# Shaping a minibinder to the surface of NrdH-redoxin

The binder covers a patch of NrdH-redoxin from Rothia where the start of a helix, bearing an exposed proline and phenylalanine, lies beside several loops and a short strand. The loops add polar groups, including a run of serines. The binder, a helical protein of 91 residues, meets this surface with its first and fourth helices.

Target sequence: MENRPQGTQADALKAIEDGSVVIYWRPGCPFCQALDEGLGEVGDRATWVNVWEDADASEFVKSVNDGNEVVPTVTTSEKSFVASSSKAPKIVALAIEKSGK

Starting binder: GSEEEIKEAFEELIDALKFVYKYYKKEGDEEKYKKYKEIYDEIVEIIKNYDYKIAYKKVKKILREYVDDETLLSLRRDFKSAIAPILEEED

Co-folded model of the target and the binder:
Amino acid sequence: MENRPQGTQADALKAIEDGSVVIYWRPGCPFCQALDEGLGEVGDRATWVNVWEDADASEFVKSVNDGNEVVPTVTTSEKSFVASSSKAPKIVALAIEKSGK
Amino acid sequence: GSEEEIKEAFEELIDALKFVYKYYKKEGDEEKYKKYKEIYDEIVEIIKNYDYKIAYKKVKKILREYVDDETLLSLRRDFKSAIAPILEEED
């Protein structure tokens, strides 16, 4: 997770406008770790935002998760969703592939 | 059909809980390991001993008690999304 391309929430907003995928995470998150490992090299094509280091990112994640800071949350130009299921790495990898970014 | 989708939803929930408690065991976080292992064990017993309608209500109640646990909130959301439309439960 830490070795992925990191951004601020400002970077995330620009990435979303460009059709890129944003992944919100935090240190010590089991499902974030599973997503990171399951994405392999494709995960380097997303912008990763640590919600513990960016208060605007934390507020954004809360705004799309009923007031809760739930991670991993993945945001595309079309939607935000929680990426904690066993199918999440495949779904997110496909979203990154479709973005062409 | 719908019975298979119900079984899959429960299986995904227990598999996710197992992943979580194993993660914390590997990390050496005894407190969190014990917490998620106990939740896992309780839910497994419920699924074993009750039909799916009753099991769903009992499991949903357990998960609702953890309002400050982001991991359990995400699991509850996934579980509810998969199974509530089939069983017509919202809470």

All structures here are computed, and each effect comes from comparing modelled interfaces, with nothing measured experimentally.

At the outset, binder helix 1 lays A16, F19, V20, Y23 and Y24 around target P30 and F31, while binder E12 pairs with target K87. Helix 4 adds salt bridges, further contact with target F31, and hydrogen bonds from binder S74 and D78 to target S84. Each design mutates the running best, initially the starting binder, and is compared with it.

## Design 1: A16S/F19I

A16S/F19I, in helix 1, is expected to enhance affinity. Binder S16 touches target F31 as the alanine did. Binder F19 lay across target P30, F31 and A34, whereas the smaller isoleucine meets F31 and S86. Elsewhere, binder E12 gains a hydrogen bond to the target S86 backbone and binder K26 pairs with target E37, although helix 4 loses some packing. Both mutations enter the running best, their separate contributions unresolved.

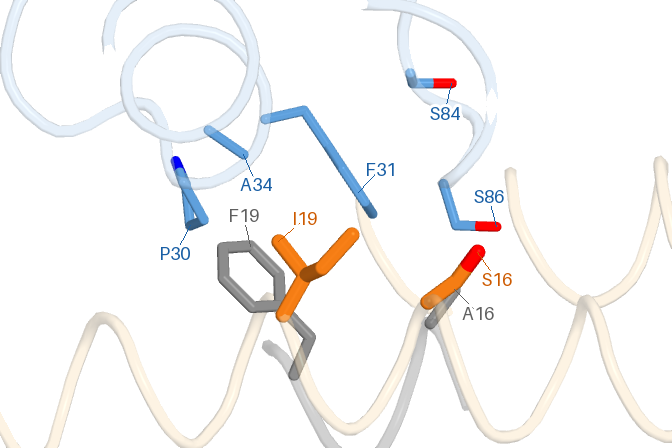
A16S and F19I beside target P30, F31, A34, S84 and S86, with old side chains gray, new ones orange and target residues blue. Only one of the repeated predictions is pictured each time, with dashes for its possible hydrogen bonds; the text goes by what most predictions agree on, which may be fewer bonds.

## Design 2: I19V/K26Y

With I19V/K26Y, affinity is expected to fall sharply, and the model finds no reliable binding mode. Valine shortens the side chain that touched target F31 and S86, and tyrosine removes the charge that paired with target E37. Either change could be responsible, and neither is kept.

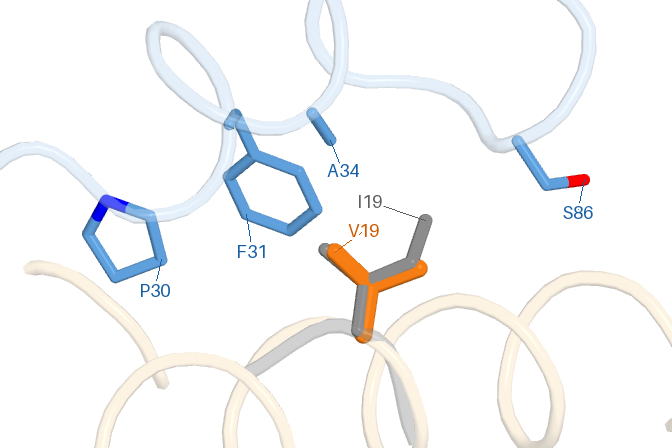
I19V, laid onto the earlier design's pose, near target P30, F31, A34 and S86.

## Design 3: I19F

The reversion I19F is expected to reduce affinity. Phenylalanine again covers target P30, F31 and A34, but the contact with target S86 goes, as does the salt bridge from binder K26 to target E37. This single change suggests that a branched aliphatic side chain fits here better than a broad ring. Isoleucine stays.

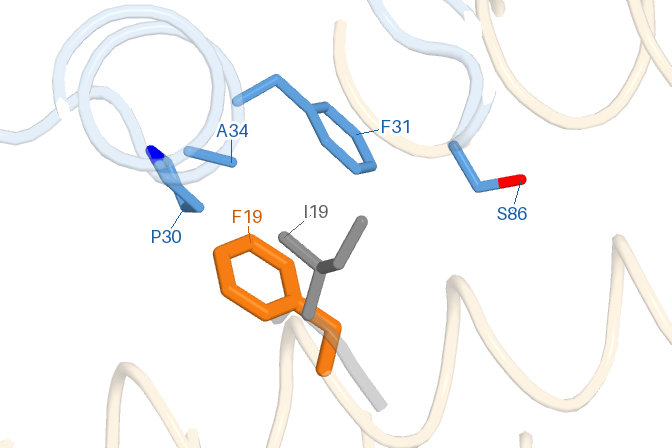
I19F beside target P30, F31, A34 and S86.

## Design 4: E12D/I19V/K26M

Combining E12D, I19V and K26M is expected to reduce affinity. Binder D12 still hydrogen-bonds to the target's serine loop, at S85 and S86. However, binder V19 keeps target F31 while losing S86, and neutral M26 cannot pair with target E37. These losses may explain the result, and the set is dropped. The complex does form in the model, so valine at 19 does not in itself prevent docking.

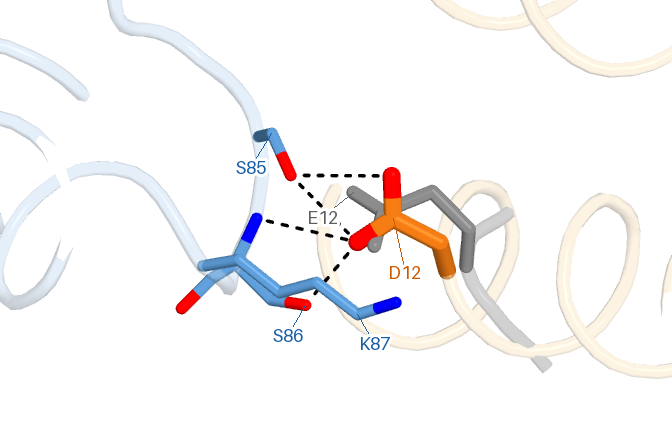
E12D beside target S85, S86 and K87.

## Design 5: E12D/V20A

Lower affinity is expected for E12D/V20A. Binder residue 12 exchanges its contacts with target S85 and S86 for a salt bridge to K87, which binder E8 also engages. Binder V20 touched both target P30 and F31, but alanine reaches only P30. Thinner hydrophobic packing is a plausible cause, though the binder K26 salt bridge also disappears. The running best is unchanged.

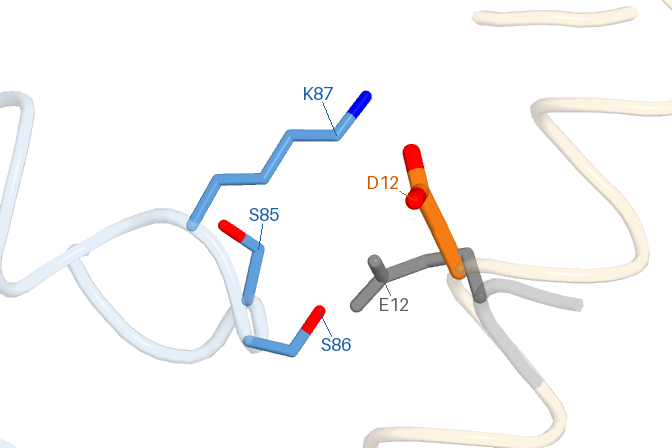
E12D near target S85, S86 and K87.

## Design 6: Y24H

Y24H is expected to reduce affinity greatly, leaving no dependable model of the complex. Binder Y24 rests against target P30, and aromatic faces generally pair well with proline rings. The smaller, more polar histidine probably makes a poorer cover for this exposed residue. Tyrosine is retained.

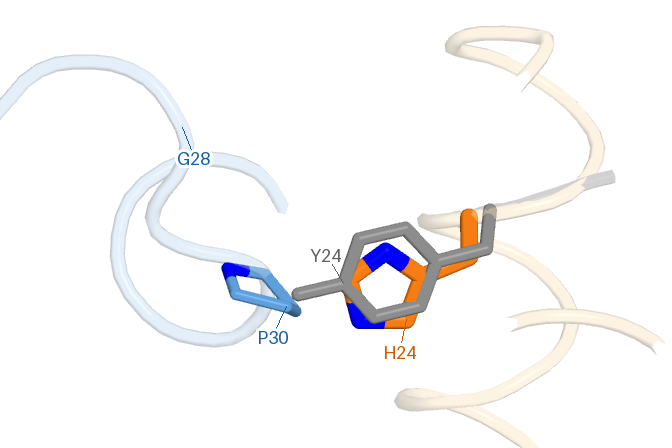
Y24H, laid onto the earlier design's pose, near target G28 and P30.

## Design 7: E12Q/D15V

A large drop in affinity is expected from E12Q/D15V, which cannot be placed on the target with confidence. Binder E12 had hydrogen-bonded to target S86, while binder D15 only grazed it. Together the mutations remove negative charge near the serine loop and target K87, where acidic groups may be valuable. The pair is discarded without showing which matters more.

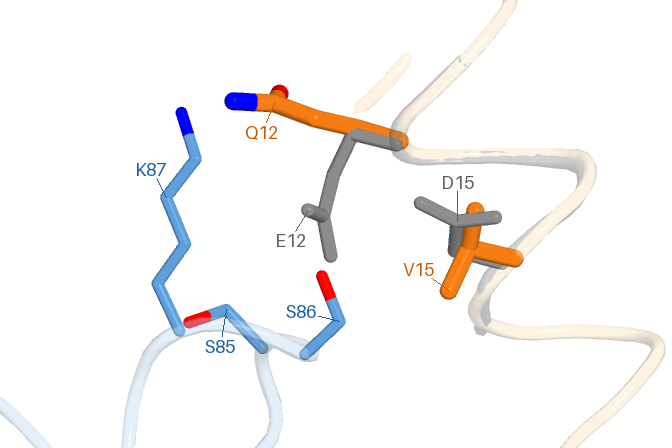
E12Q and D15V, laid onto the earlier design's pose, near target S85, S86 and K87.

## Design 8: E3P/E12D/R77V

E3P/E12D/R77V is expected to enhance affinity. Binder position 3 makes no lasting contact as either residue. D12 leaves the serine loop to form a salt bridge with target K87, and binder S16 gains a hydrogen bond to the target S86 backbone. In helix 4, binder R77 had no stable partner in the running best, whereas valine meets target V82.

That nonpolar pairing is an attractive explanation, since E12D also appeared in designs 4 and 5, but no mutation is isolated. All three are carried forward.

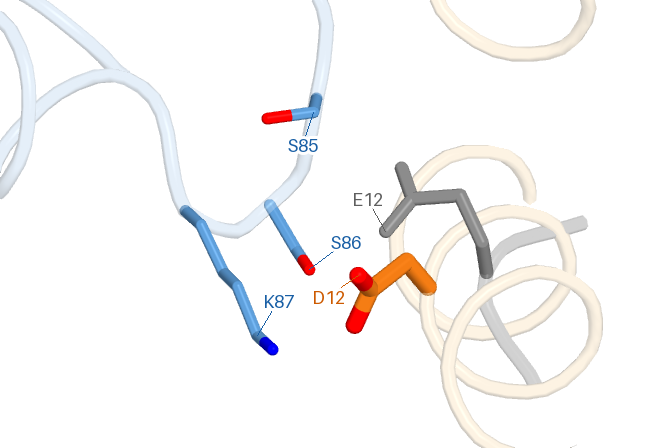
E12D alongside target S85, S86 and K87.

## Design 9: L73R

Introducing L73R in helix 4 is expected to reduce affinity. Leucine lay against target N68 and V70, while arginine finds no consistent partner. Binder V77 and D78 also lose contact with target V82. A long, charged side chain seems ill suited to this partly nonpolar spot, and leucine remains.

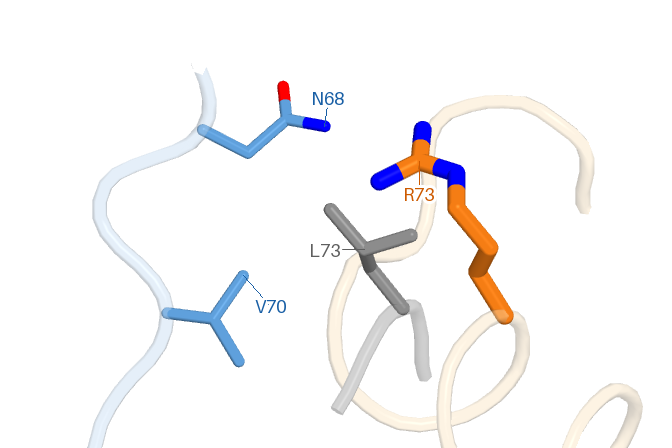
L73R beside target N68 and V70.

## Design 10: S74T

S74T is expected to reduce affinity. Serine hydrogen-bonded to target S84; threonine instead presses against target F31 and V70. Helix 1 is affected too, with binder S16 losing its bond to the target S86 backbone and binder Y23 its contact with target G28. The extra methyl group may crowd the site and displace the hydroxyl. Serine stays.

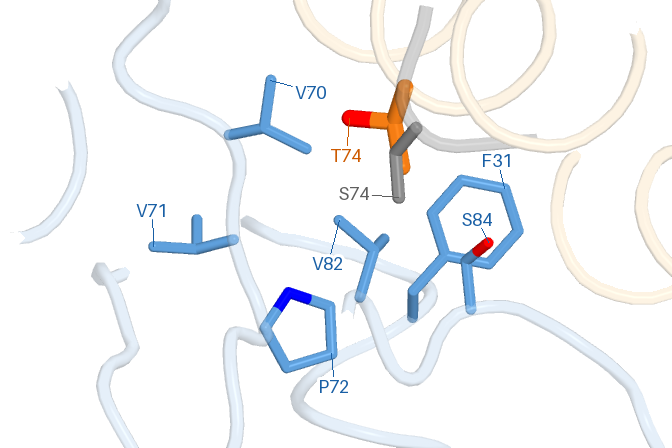
S74T among target F31, V70, V71, P72, V82 and S84.

## Design 11: D12E/D15E/L73I

The conservative set D12E/D15E/L73I is expected to reduce affinity. The longer binder E12 leaves target K87 and returns to S85 and S86, while binder S16 loses its backbone hydrogen bond there. Binder E15 still only brushes target S86, and I73 keeps leucine's partners, target N68 and V70. Target R26 switches from binder E70 to D69, and binder T71 leaves target F31. No single cause emerges from these scattered changes, and none of the mutations is kept.

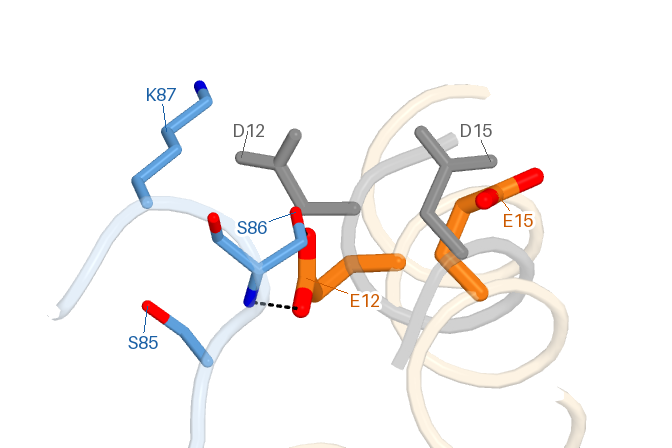
D12E and D15E near target S85, S86 and K87.

## Design 12: E8Q/S16T/V77T

For E8Q/S16T/V77T, the expected loss of affinity is large. Binder position 8 remains at the fringe of target K87 but loses its complementary charge. T16 keeps serine's contacts and adds target S85. T77, which exchanges a methyl group for a hydroxyl, no longer touches target V82, and neither does binder D78. Losing that packing may matter, although the other mutations could contribute. The running best stands.

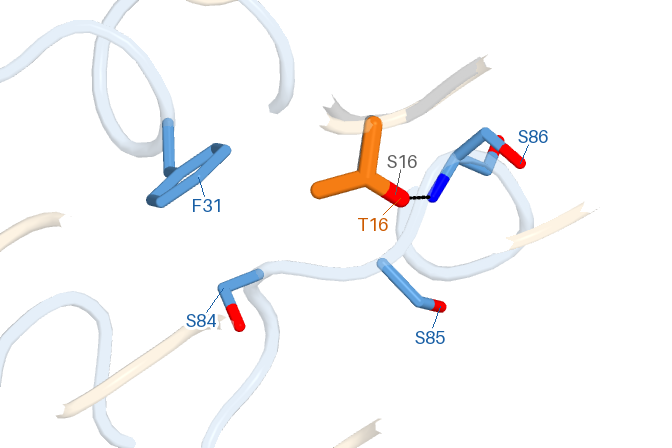
S16T beside target F31, S84, S85 and S86.

## Design 13: E70D/S81Q

E70D/S81Q, in helix 4, is expected to reduce affinity. Binder E70 formed a salt bridge with target R26, despite lying near the like-charged target E69. Aspartate has neither interaction, presumably because it is too short. Binder position 81 engages nothing consistently as serine or glutamine, and binder D78 loses its hydrogen bond to the target S84 backbone. Both mutations are set aside.

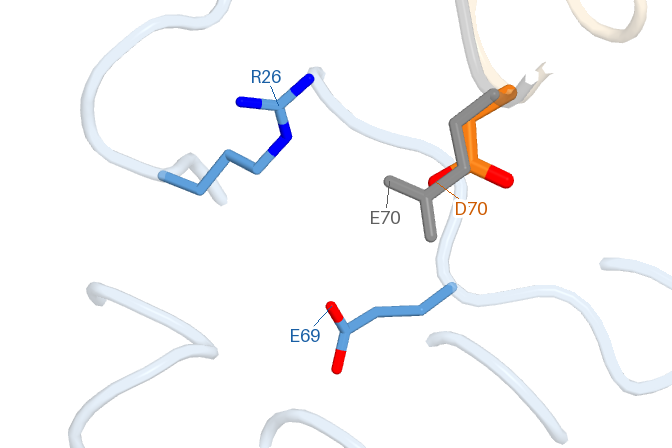
E70D near target R26 and E69.

## Design 14: V44A/S81Q

V44A/S81Q is expected to enhance affinity. Binder position 44, in helix 2, stays off the interface. This time binder Q81 hydrogen-bonds to the backbone of target V82, on a strand that serine did not engage. Binder T71 gains contact with target P30 as binder V20 loses it.

Glutamine's reach may help, but it made no such bond alongside E70D, and an indirect effect of V44A remains possible. Both mutations join the running best.

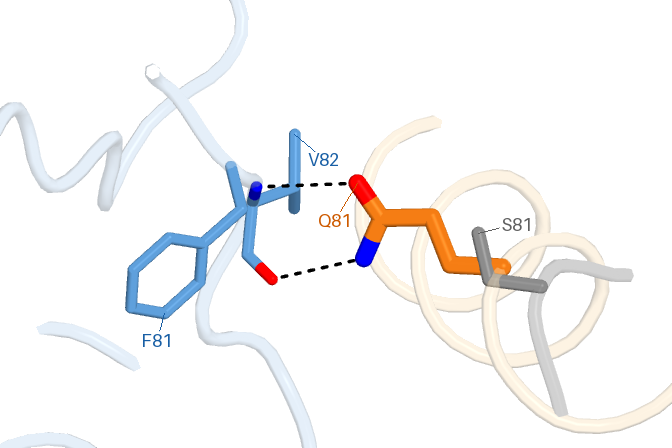
S81Q beside target F81 and V82.

## Design 15: A9I

Higher affinity is expected with A9I, in helix 1. Neither residue makes sustained contact with the target, and the other contacts are unchanged, so they do not explain the gain. Isoleucine might improve packing within the binder, but that is conjecture. The mutation is carried forward.

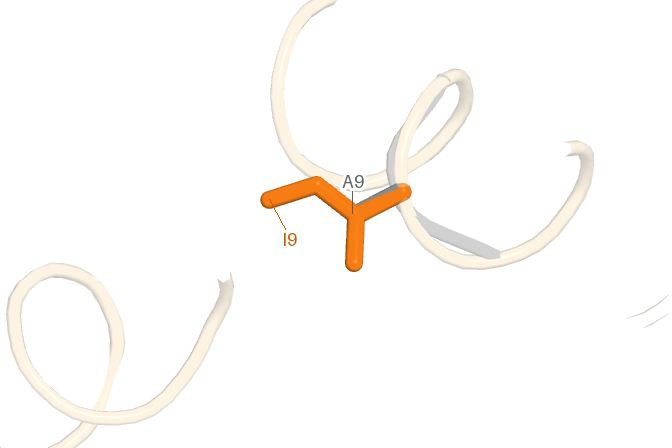
A9I, with no target residue close enough to be drawn.

## Design 16: V20A

On its own, V20A is expected to reduce affinity substantially. Alanine still touches target F31 but offers the ring less nonpolar surface. Binder E8, D12 and S16 gain polar contacts with target K87, S86 and S84, respectively, apparently without compensating. Together with design 5, this suggests that valine's bulk matters, and V20 is retained.

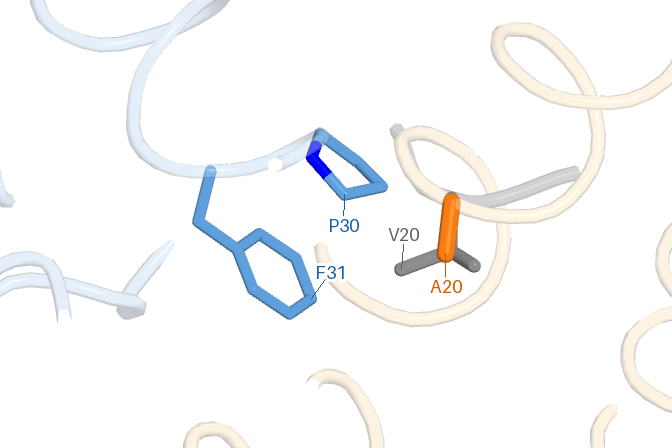
V20A beside target P30 and F31.

## Design 17: D78H

D78H is expected to reduce affinity. Histidine lies against target S84 and S85 as aspartate did, but lacks its hydrogen bond to the S84 backbone. Binder Q81 also loses its bond to target V82, while binder D12 gains bonds to target S86. A compact carboxylate probably suits this stretch of backbone better than a ring, so D78 stays.

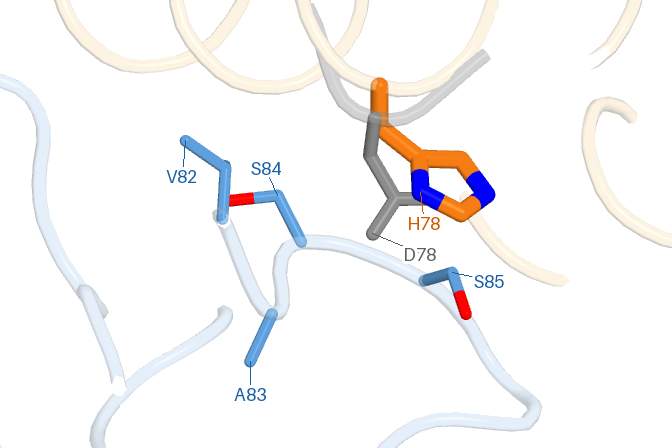
D78H along target V82, A83, S84 and S85.

## Design 18: D15E

D15E is expected to leave affinity essentially unchanged. Either acid only skims target S86, so side-chain length seems unimportant at this edge of the interface. The running best keeps D15.

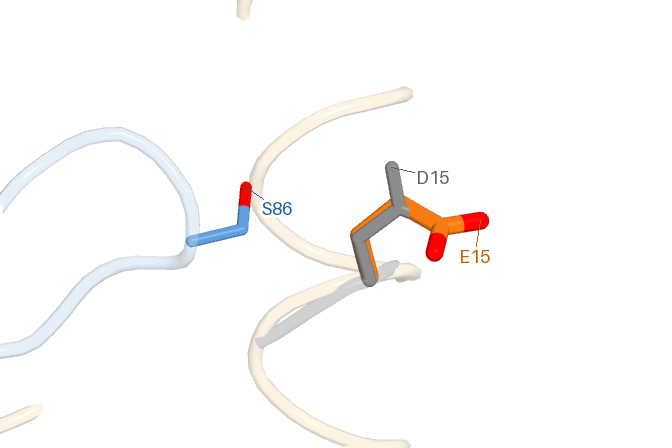
D15E near target S86.

## Design 19: S74T

Applied to the current running best, S74T is expected to reduce affinity markedly. Threonine again gives up target S84 for contacts with F31 and V70, now also hydrogen-bonding to the target V71 backbone. Binder S16 shifts its hydrogen bond from the target S86 backbone to that of S84, and binder T71 leaves target P30. As in design 10, a small addition appears to disturb both helices. Serine is kept.

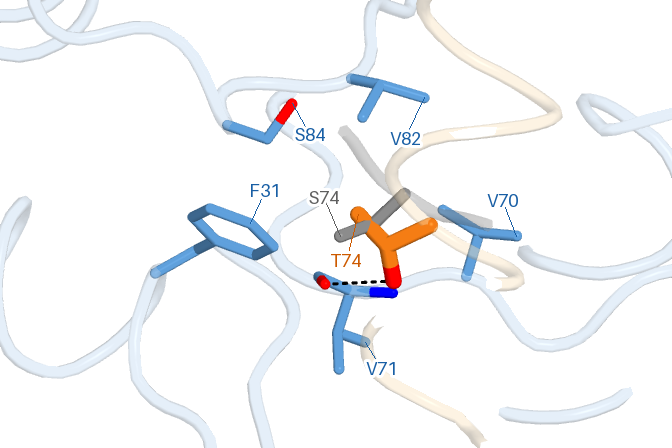
S74T among target F31, V70, V71, V82 and S84.

## The resulting binder

The overall best is design 15, which carries E3P/A9I/E12D/A16S/F19I/V44A/R77V/S81Q. Its interface is modelled with confidence, and its predicted affinity is far higher than that of the starting binder.

Final binder: GSPEEIKEIFEDLIDSLKIVYKYYKKEGDEEKYKKYKEIYDEIAEIIKNYDYKIAYKKVKKILREYVDDETLLSLRVDFKQAIAPILEEED

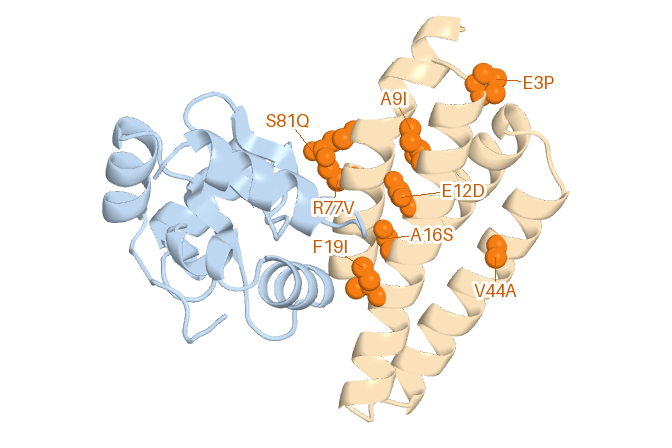
The final complex, with the target pale blue, the binder pale orange and side chains that differ from the start as orange spheres.

## What this target wants from a binder

The predictions favor a well-fitted, largely hydrophobic cover for target P30 and F31, supplied by binder I19, V20, Y23, Y24, T71 and L75. Isoleucine is preferred to phenylalanine at 19, valine to alanine at 20, and tyrosine to histidine at 24. Nearby, they favor nonpolar binder residues: L73 against target N68 and V70, and, less certainly, V77 against target V82.

At the target's serine loop, the models prefer small polar side chains, especially binder S74 and D78 bonding to target S84. Binder S16 bonding to the target S86 backbone, Q81 reaching the target V82 backbone, D12 beside target K87 and E70 paired with target R26 complete the arrangement, although these were varied only in combination. Binder I9 is favored for reasons the contacts leave open.

The changes to avoid, by these predictions, are thinning the cover over target P30 and F31, or giving the binder arginine at 73, threonine at 74 or histidine at 78. Removing its acidic groups at 12 and 15 together also looks risky.